The target was a VapC ribonuclease from Cyanobacteriota, a member of a family best known as the toxins of bacterial toxin–antitoxin systems. Its binding site was a mostly helical surface, where exposed hydrophobic side chains lay among polar and charged ones.

Target sequence: MKKALLDTNILSYFLRGELQVVTKLSEYQQFHSNLTFSILTYYEIKSGLLYKDAGKLLQQFEILANGSEILPLDLEIANVASIIYTDLRQRGLLITPIDLLIAASAIQHDCVLITANIKHFQNIFNLEYDNWAAPPLS

The starting design was a 74-residue helical minibinder: SLEEAYFVLLVKILIKVVKKFLKKNNGDEEKLKKYLKERFGFSDKLIEDLLKYILDGDIDPDKFLEKFVKLKKK

Computed backbone of the complex, before any changes:
């Protein structure tokens, strides 16, 4: 199983106990002992939980985060993000700066980006992505 | 159950975090207790139960989970 970078909506589903995401994370941890997400995802989840005054859920998230690999931003990610930004802007397909930097982090670290918002990322060249929150095929 | 699967995963992560902390800090239990209270807001009882299972030998995560689930139920 290839190393995965979990985005904000996937971690939010996990924290709510969504069965498909919990099952996929359990399977993933048979191959990778640590989960991986961006420092930007940490910021988005923590700021949202603080705003909601969700103290119990924040405690659970901090346990998860402390056992996870949290990728910092650096110059290499900024360089990759700048290339993605220019390409998407020229094509009229620009996404938010946070999503753009998360995608650049996945590319730089050779991760599959796991997201429920495939449409935000589908136009980025060289990005591998998947949706662990998708319903089973029927 | 959905809740049980989620708590199993969270407890396994917590045990790894505690074991890593103790290794890095030469088994300093007082430093660990302070860290768990300040960082995670754990009660003294939960910290003592966790340390008992980790330090008294090879802790079976399923045994610790059973105690944790029992405390939650009632």
């Amino acid at each position: 199983m290839k190393k995965a970078l979990l985005d904000t909506n996937i971690l939010s589903y996990f924290l709510r106990g969504e069965l498909q995401v919990v099952t996929k994370l359990s399977e993933y941890q048979q191959f990778h002992s640590n989960l991986t997400f961006s420092i930007l995802t940490y910021y988005e989840i923590k700021s949202g939980l603080l705003y909601k005054d969700a103290g119990k859920l924040l405690q659970q998230f901090e346990i998860l985060a402390n056992g996870s690999e949290i990728l910092p931003l650096d110059l290499e990610i900024a360089n990759v993000a700048s290339i993605i930004y220019t390409d998407l802007r020229q094509r009229g397909l620009l996404i938010t700066p946070i999503d753009l930097l998360i995608a650049a982090s996945a590319i730089q670290h050779d991760c599959v980006l796991i997201t429920a918002n495939i449409k935000h990322f589908q136009n980025i060249f060289n990005l591998e992505y998947d949706n662990w929150a998708a319903p089973p095929l029927s | 159950s959905l809740e049980e699967a989620y708590f199993v995963l969270l407890v396994k992560i917590l045990i790894k975090v505690v074991k890593k902390f103790l290794k890095k800090n030469n088994g300093d239990e007082e430093k660990l207790k302070k860290y768990l209270k300040e960082r995670f807001g754990f009660s003294d009882k939960l910290i003592e139960d966790l340390l008992k299972y980790i330090l008294d030998g090879d802790i079976d995560p399923d045994k610790f989970l059973e105690k944790f689930v029992k405390l939650k139920k009632k």

All structures and changes in binding described here came from computation, not experiment. Each mutant was made from the best design so far, called the reference, and compared with it.

At the start, the binder's first helix lay across target residues F14, L15, L19, Q60, I63 and L64. Its second helix and the following loop met the target around Q59, E62, I63 and N66.

The replacement K16H, in the first helix, was predicted to impair binding. The lysine had formed a hydrogen bond with the backbone of target S33, and the mutant could not be placed reliably on the target. Histidine may have been too short to reach that backbone.

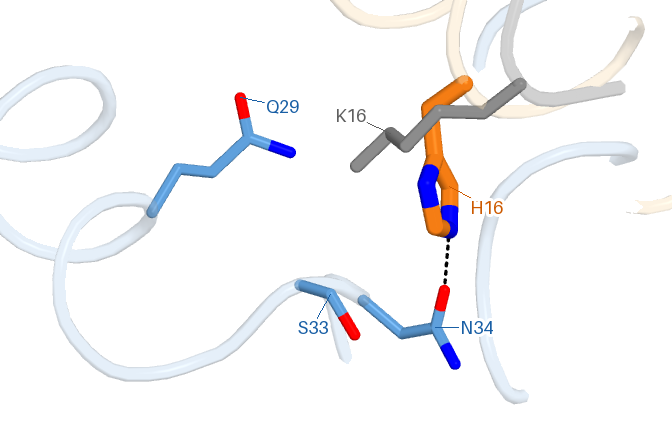
K16H is shown near target Q29, S33 and N34, with the old side chain in gray, the new one in orange and target residues in blue. In every panel, a dashed line is a polar contact in that particular model; the text follows the consensus of the predictions, so the two can differ.

Y6F, in the same helix, scored below the reference. The tyrosine had rested against target F14, L15 and Q60 and hydrogen-bonded to Q60, whereas the mutant gave no dependable model of the complex. Phenylalanine lacks only the hydroxyl, which suggested that this polar tip mattered.

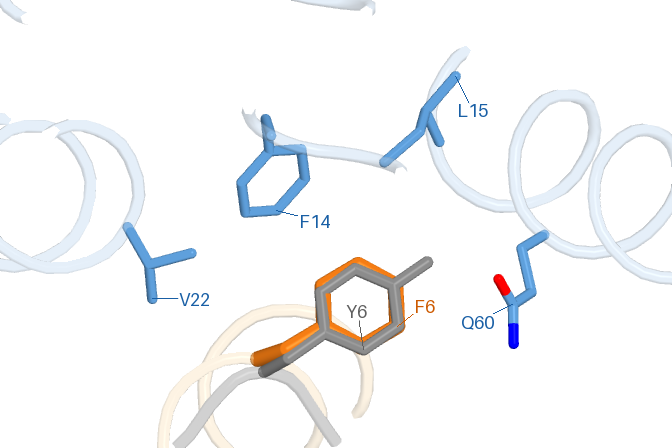
Y6F is shown with target F14, L15, V22 and Q60.

For F40Y, in the second helix, the predicted effect was negative. The phenylalanine had lain against target E62, I63 and N66, with a backbone hydrogen bond to Q59. The mutant's placement was uncertain, but a hydroxyl can be costly to bury without a partner.

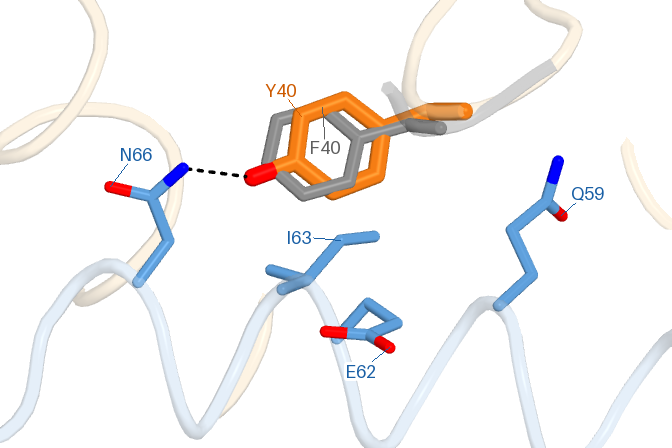
F40Y is shown with target Q59, E62, I63 and N66.

L9F, in the first helix, was expected to enhance affinity and became the reference. Leucine had touched only target F14, while phenylalanine also reached L25, S26, Q29 and L35. Nearby, binder L10 gained target F14, and binder L10 and L14 lost target I63. Covering more of the site probably outweighed those losses.

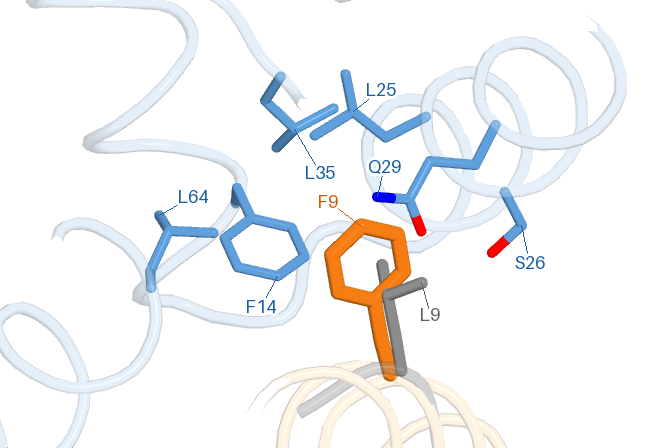
L9F is shown with target F14, L25, S26, Q29, L35 and L64.

F40Y, now on the design carrying F9, again scored below the reference. The phenylalanine's contacts had been the same as before, and tyrosine again left the binding mode unresolved. Better coverage by the first helix apparently did not offset a hydroxyl here.

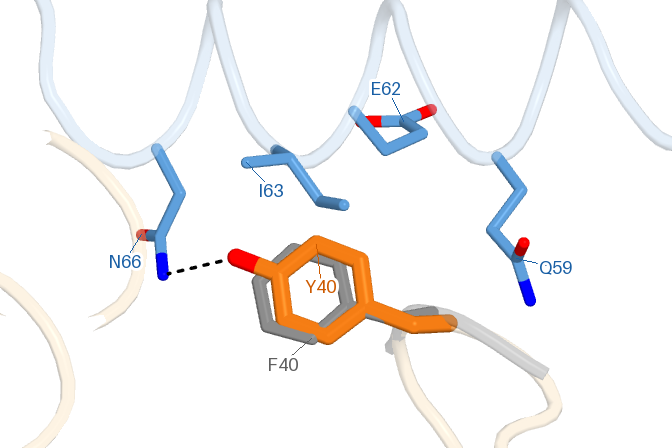
F40Y is shown beside target Q59, E62, I63 and N66.

The double mutant L2V/Y6L was expected to reduce affinity. Binder L2 had touched target L19, and binder Y6 by now spanned target F14, L15, G17, V22 and Q60. No trustworthy complex emerged with the two smaller side chains, and their effects could not be separated.

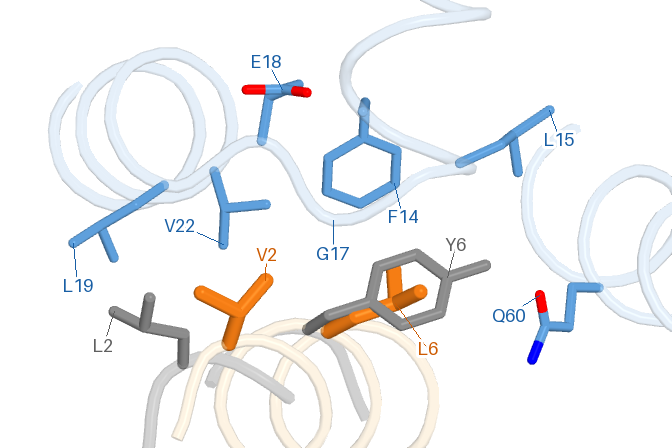
L2V/Y6L is shown with target F14, L15, G17, L19, V22 and Q60.

K72M, in the fourth helix, was predicted to improve binding and was carried forward. Lysine had hydrogen-bonded to target Q59. Methionine instead lay along Q59 and Q60, with a backbone hydrogen bond to Q60, while binder F42 lost its contact with target Q59. Glutamine has a nonpolar stem beneath its amide, which plausibly suited a flexible, uncharged neighbor.

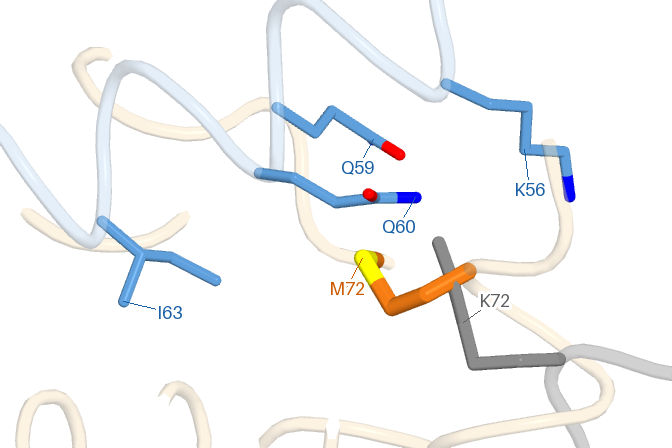
K72M is shown with target K56, Q59, Q60 and I63.

V17H, in the first helix, scored far below the reference. Valine had sat against target N66, and histidine kept that contact while adding a hydrogen bond to it. The contacts did not explain the drop, although fitting a larger polar ring and stripping away its water may have cost more than the bond returned.

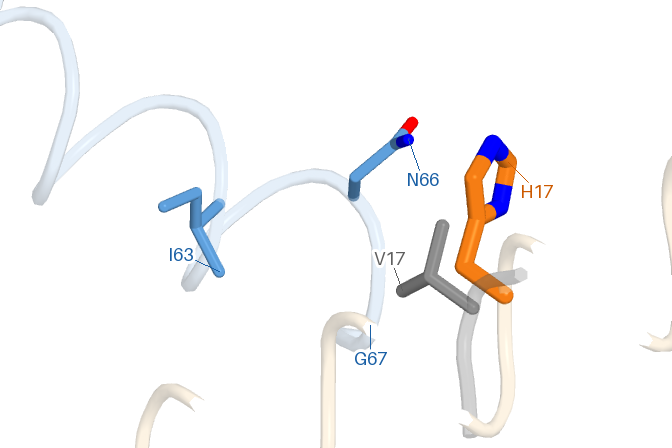
V17H is shown with target I63, N66 and G67.

F9V left predicted binding about the same, so F9 stayed. Valine kept target F14, S26 and Q29, lost L25 and L35, and added a backbone hydrogen bond to Q29, with several contacts shifting elsewhere. An aromatic ring thus seemed dispensable. Both phenylalanine and valine reached target S26 and Q29, which the original leucine had not.

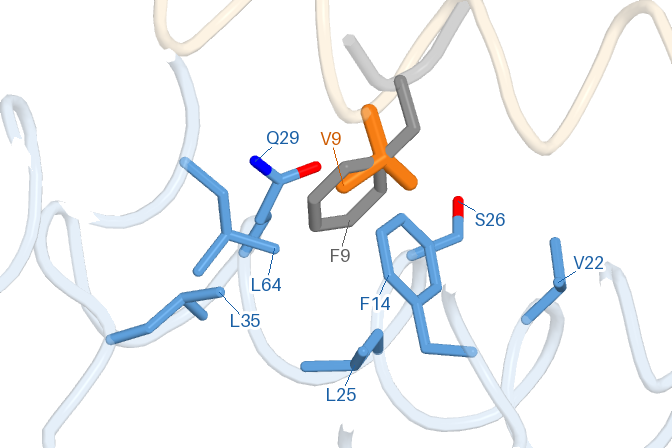
F9V is shown with target F14, L25, S26, Q29 and L35.

The predicted effect of F7N, in the first helix, was strongly negative. Phenylalanine had leaned on target Q60, and the asparagine mutant had no clear position on the target. A small polar residue may have removed both that contact and packing within the binder.

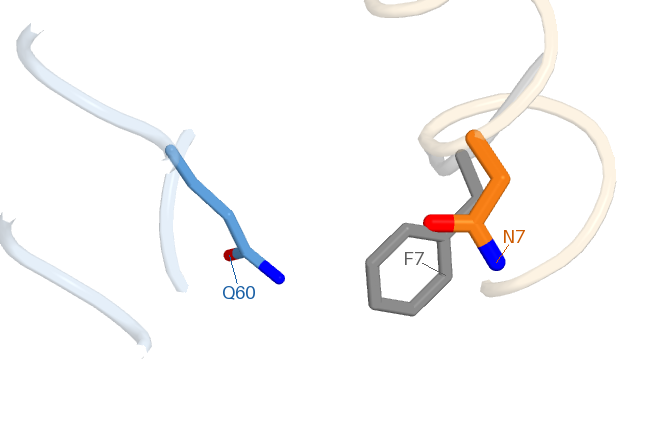
F7N is shown with target Q60.

F40L/L71E was expected to enhance affinity greatly, and both replacements entered the reference. Binder L40 kept the backbone hydrogen bond to target Q59 and the contact with E62, but in this model no longer met I63 or N66. In the fourth helix, position 71 kept its backbone hydrogen bond to target K56. Leucine may have fitted more easily, or glutamate may have been attracted to that lysine, but the contacts showed no clear cause and neither replacement was tested alone.

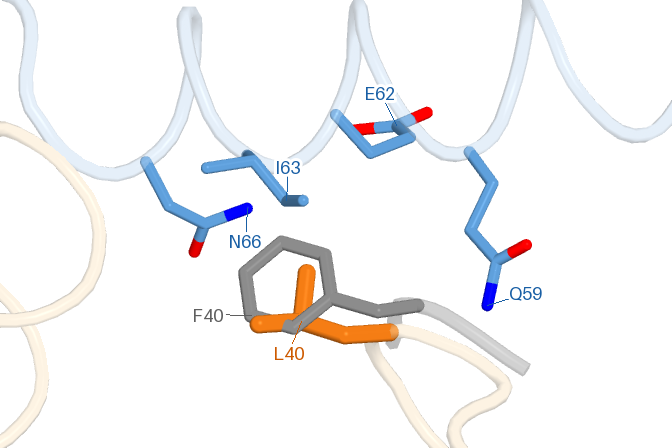
F40L is shown with target Q59, E62, I63 and N66.

L2R/R39M scored level with the reference and was not kept. At binder position 2, arginine touched target G17 in place of L19. In the second helix, methionine removed a positive charge near target K46 but made no lasting target contact. Any relief of repulsion was apparently small or offset.

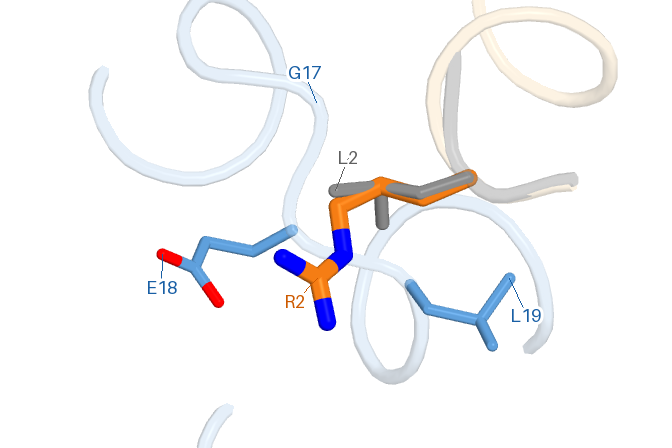
L2R is shown with target G17, E18 and L19.

Y35F/K74Q scored above the reference and took its place. In the second helix, Y35 had hydrogen-bonded to target N66, which phenylalanine only grazed. The binder's terminal residue brushed target K56 both before and after. Elsewhere, binder L14 regained target I63, and binder R39 no longer lay close to target K46. Better seating or less positive charge near target K56 could have helped, but neither replacement could be credited individually.

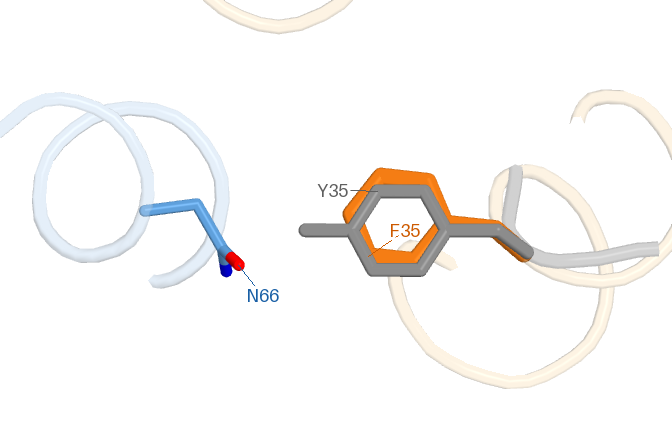
Y35F is shown with target N66.

E38K, in the second helix, was predicted to be neutral, and the reference stood. Neither side chain made a persistent contact with the target, which probably explained why even a charge reversal mattered so little.

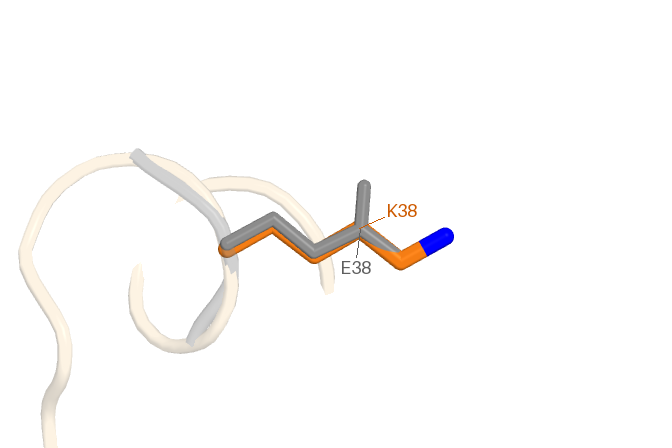
E38K is shown with no target residue close enough to be drawn.

With L2Y, expected affinity was essentially unchanged, and leucine was retained. Tyrosine touched target L19 just as leucine had, so the larger side chain found no additional partner at this end of the helix.

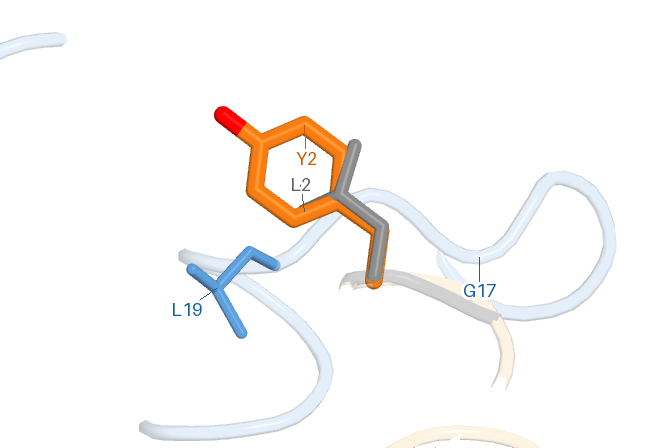
L2Y is shown with target G17 and L19.

A5W/Y6F was predicted to impair binding. Alanine had only skimmed target L19 and V22, whereas tryptophan pressed against F14, V22 and S26. However, binder position 6 kept only target F14 and L15, losing G17, V22 and its hydrogen bond to Q60. Among other shifts, binder F9 exchanged target S26 and L35 for L64. The tryptophan may have crowded its neighbors, though Y6F had already been unfavorable alone.

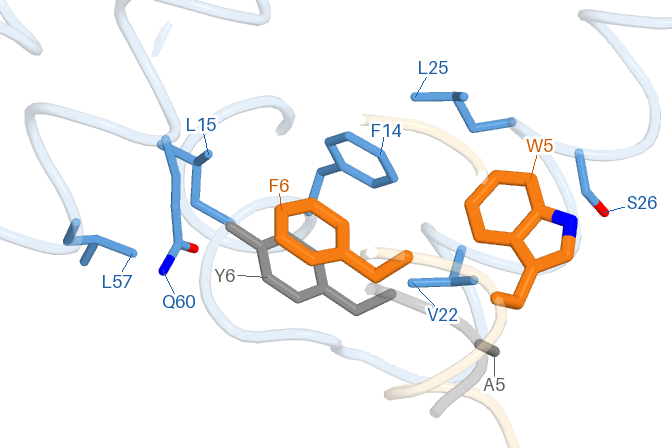
A5W/Y6F is shown with target F14, L15, V22, S26 and Q60.

Y6L by itself was expected to reduce affinity. Leucine kept target F14 and G17 but gave up L15, V22 and Q60, including the hydrogen bond, and binder L14 lost target I63. Together with Y6F, this suggested that the site favored a side chain able to cover the hydrophobic patch and also bond to target Q60.

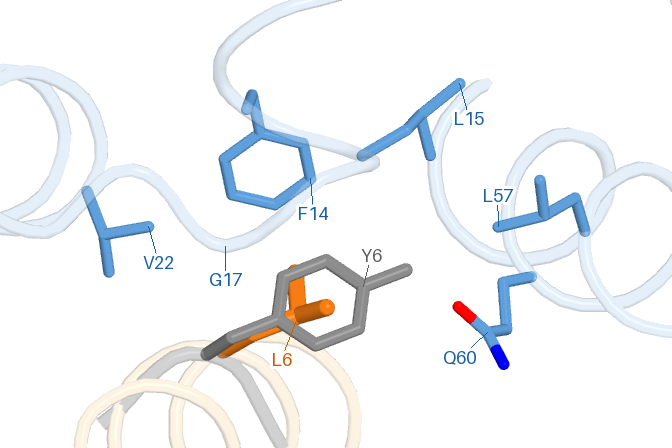
Y6L is shown with target F14, L15, G17, V22 and Q60.

F68S, in the fourth helix, had a large negative predicted effect. Phenylalanine had covered target I63, while serine made no stable target contact. Binder L40 also lost target I63, and binder M72 lost target Q59 and Q60, although binder F7 gained target Q60. The ring probably supported the surrounding interface as well as making its own contact.

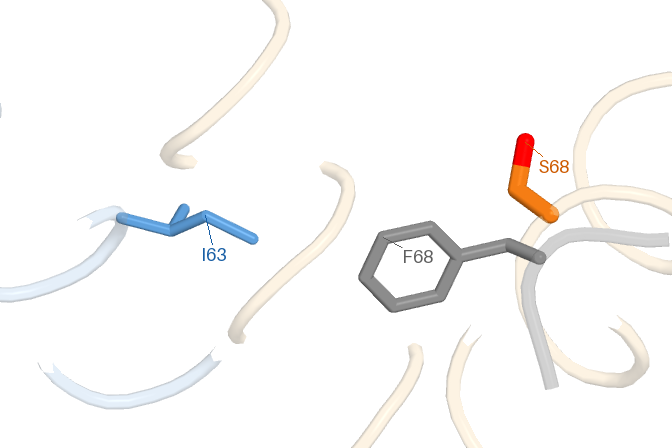
F68S is shown with target I63.

L14Y/E71P scored far below the reference. Binder L14 had touched target I63, and binder E71 had made a backbone hydrogen bond to target K56. The mutant yielded no convincing bound arrangement. Tyrosine may have been too bulky, proline may have distorted the fourth helix, or both.

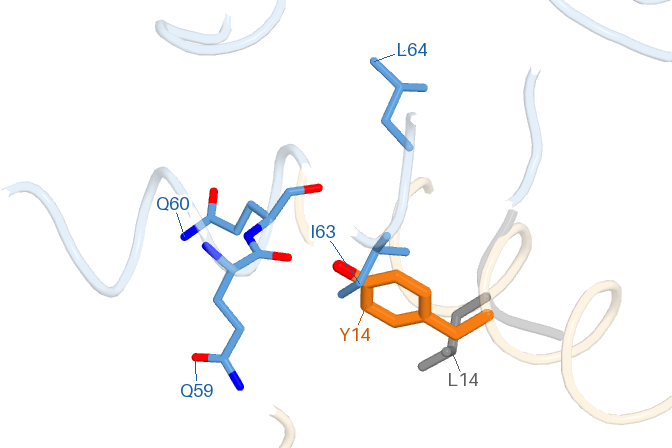
L14Y is shown laid onto the earlier design's pose, with target Q59, Q60, I63 and L64.

The best design overall carried L9F/Y35F/F40L/L71E/K72M/K74Q and was predicted to bind far better than the start.

Its sequence was: SLEEAYFVFLVKILIKVVKKFLKKNNGDEEKLKKFLKERLGFSDKLIEDLLKYILDGDIDPDKFLEKFVKEMKQ

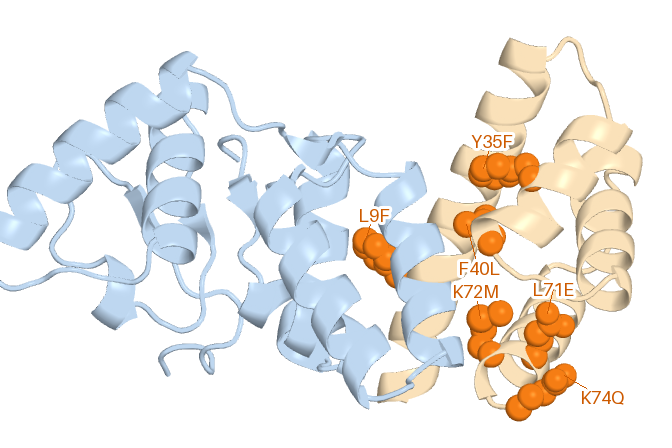
The whole final complex is shown with the target in pale blue, the binder in pale orange and the side chains that differ from the start as orange spheres.

Taken together, the predictions favored a binder whose first helix covered the target's hydrophobic surface from F14 to I63 and L64. On that helix, they preferred tyrosine at position 6, bonded to target Q60, and phenylalanine or valine at position 9, reaching target S26 and Q29. Nonpolar binder residues F7, L10, I13, L14 and V17 accompanied these, with K16 reaching the target backbone. Around target Q59, Q60 and I63, the favored binder residues were the hydrophobic F68 and M72. L40 with E71, and F35 with Q74, were supported only as pairs, while binder positions 2 and 38 tolerated the changes tried.

The predictions disfavored removing the tyrosine at binder position 6, putting small polar residues at 7 or 68, placing histidine at 16 or 17 or tyrosine at 40, and combining tyrosine at 14 with proline at 71.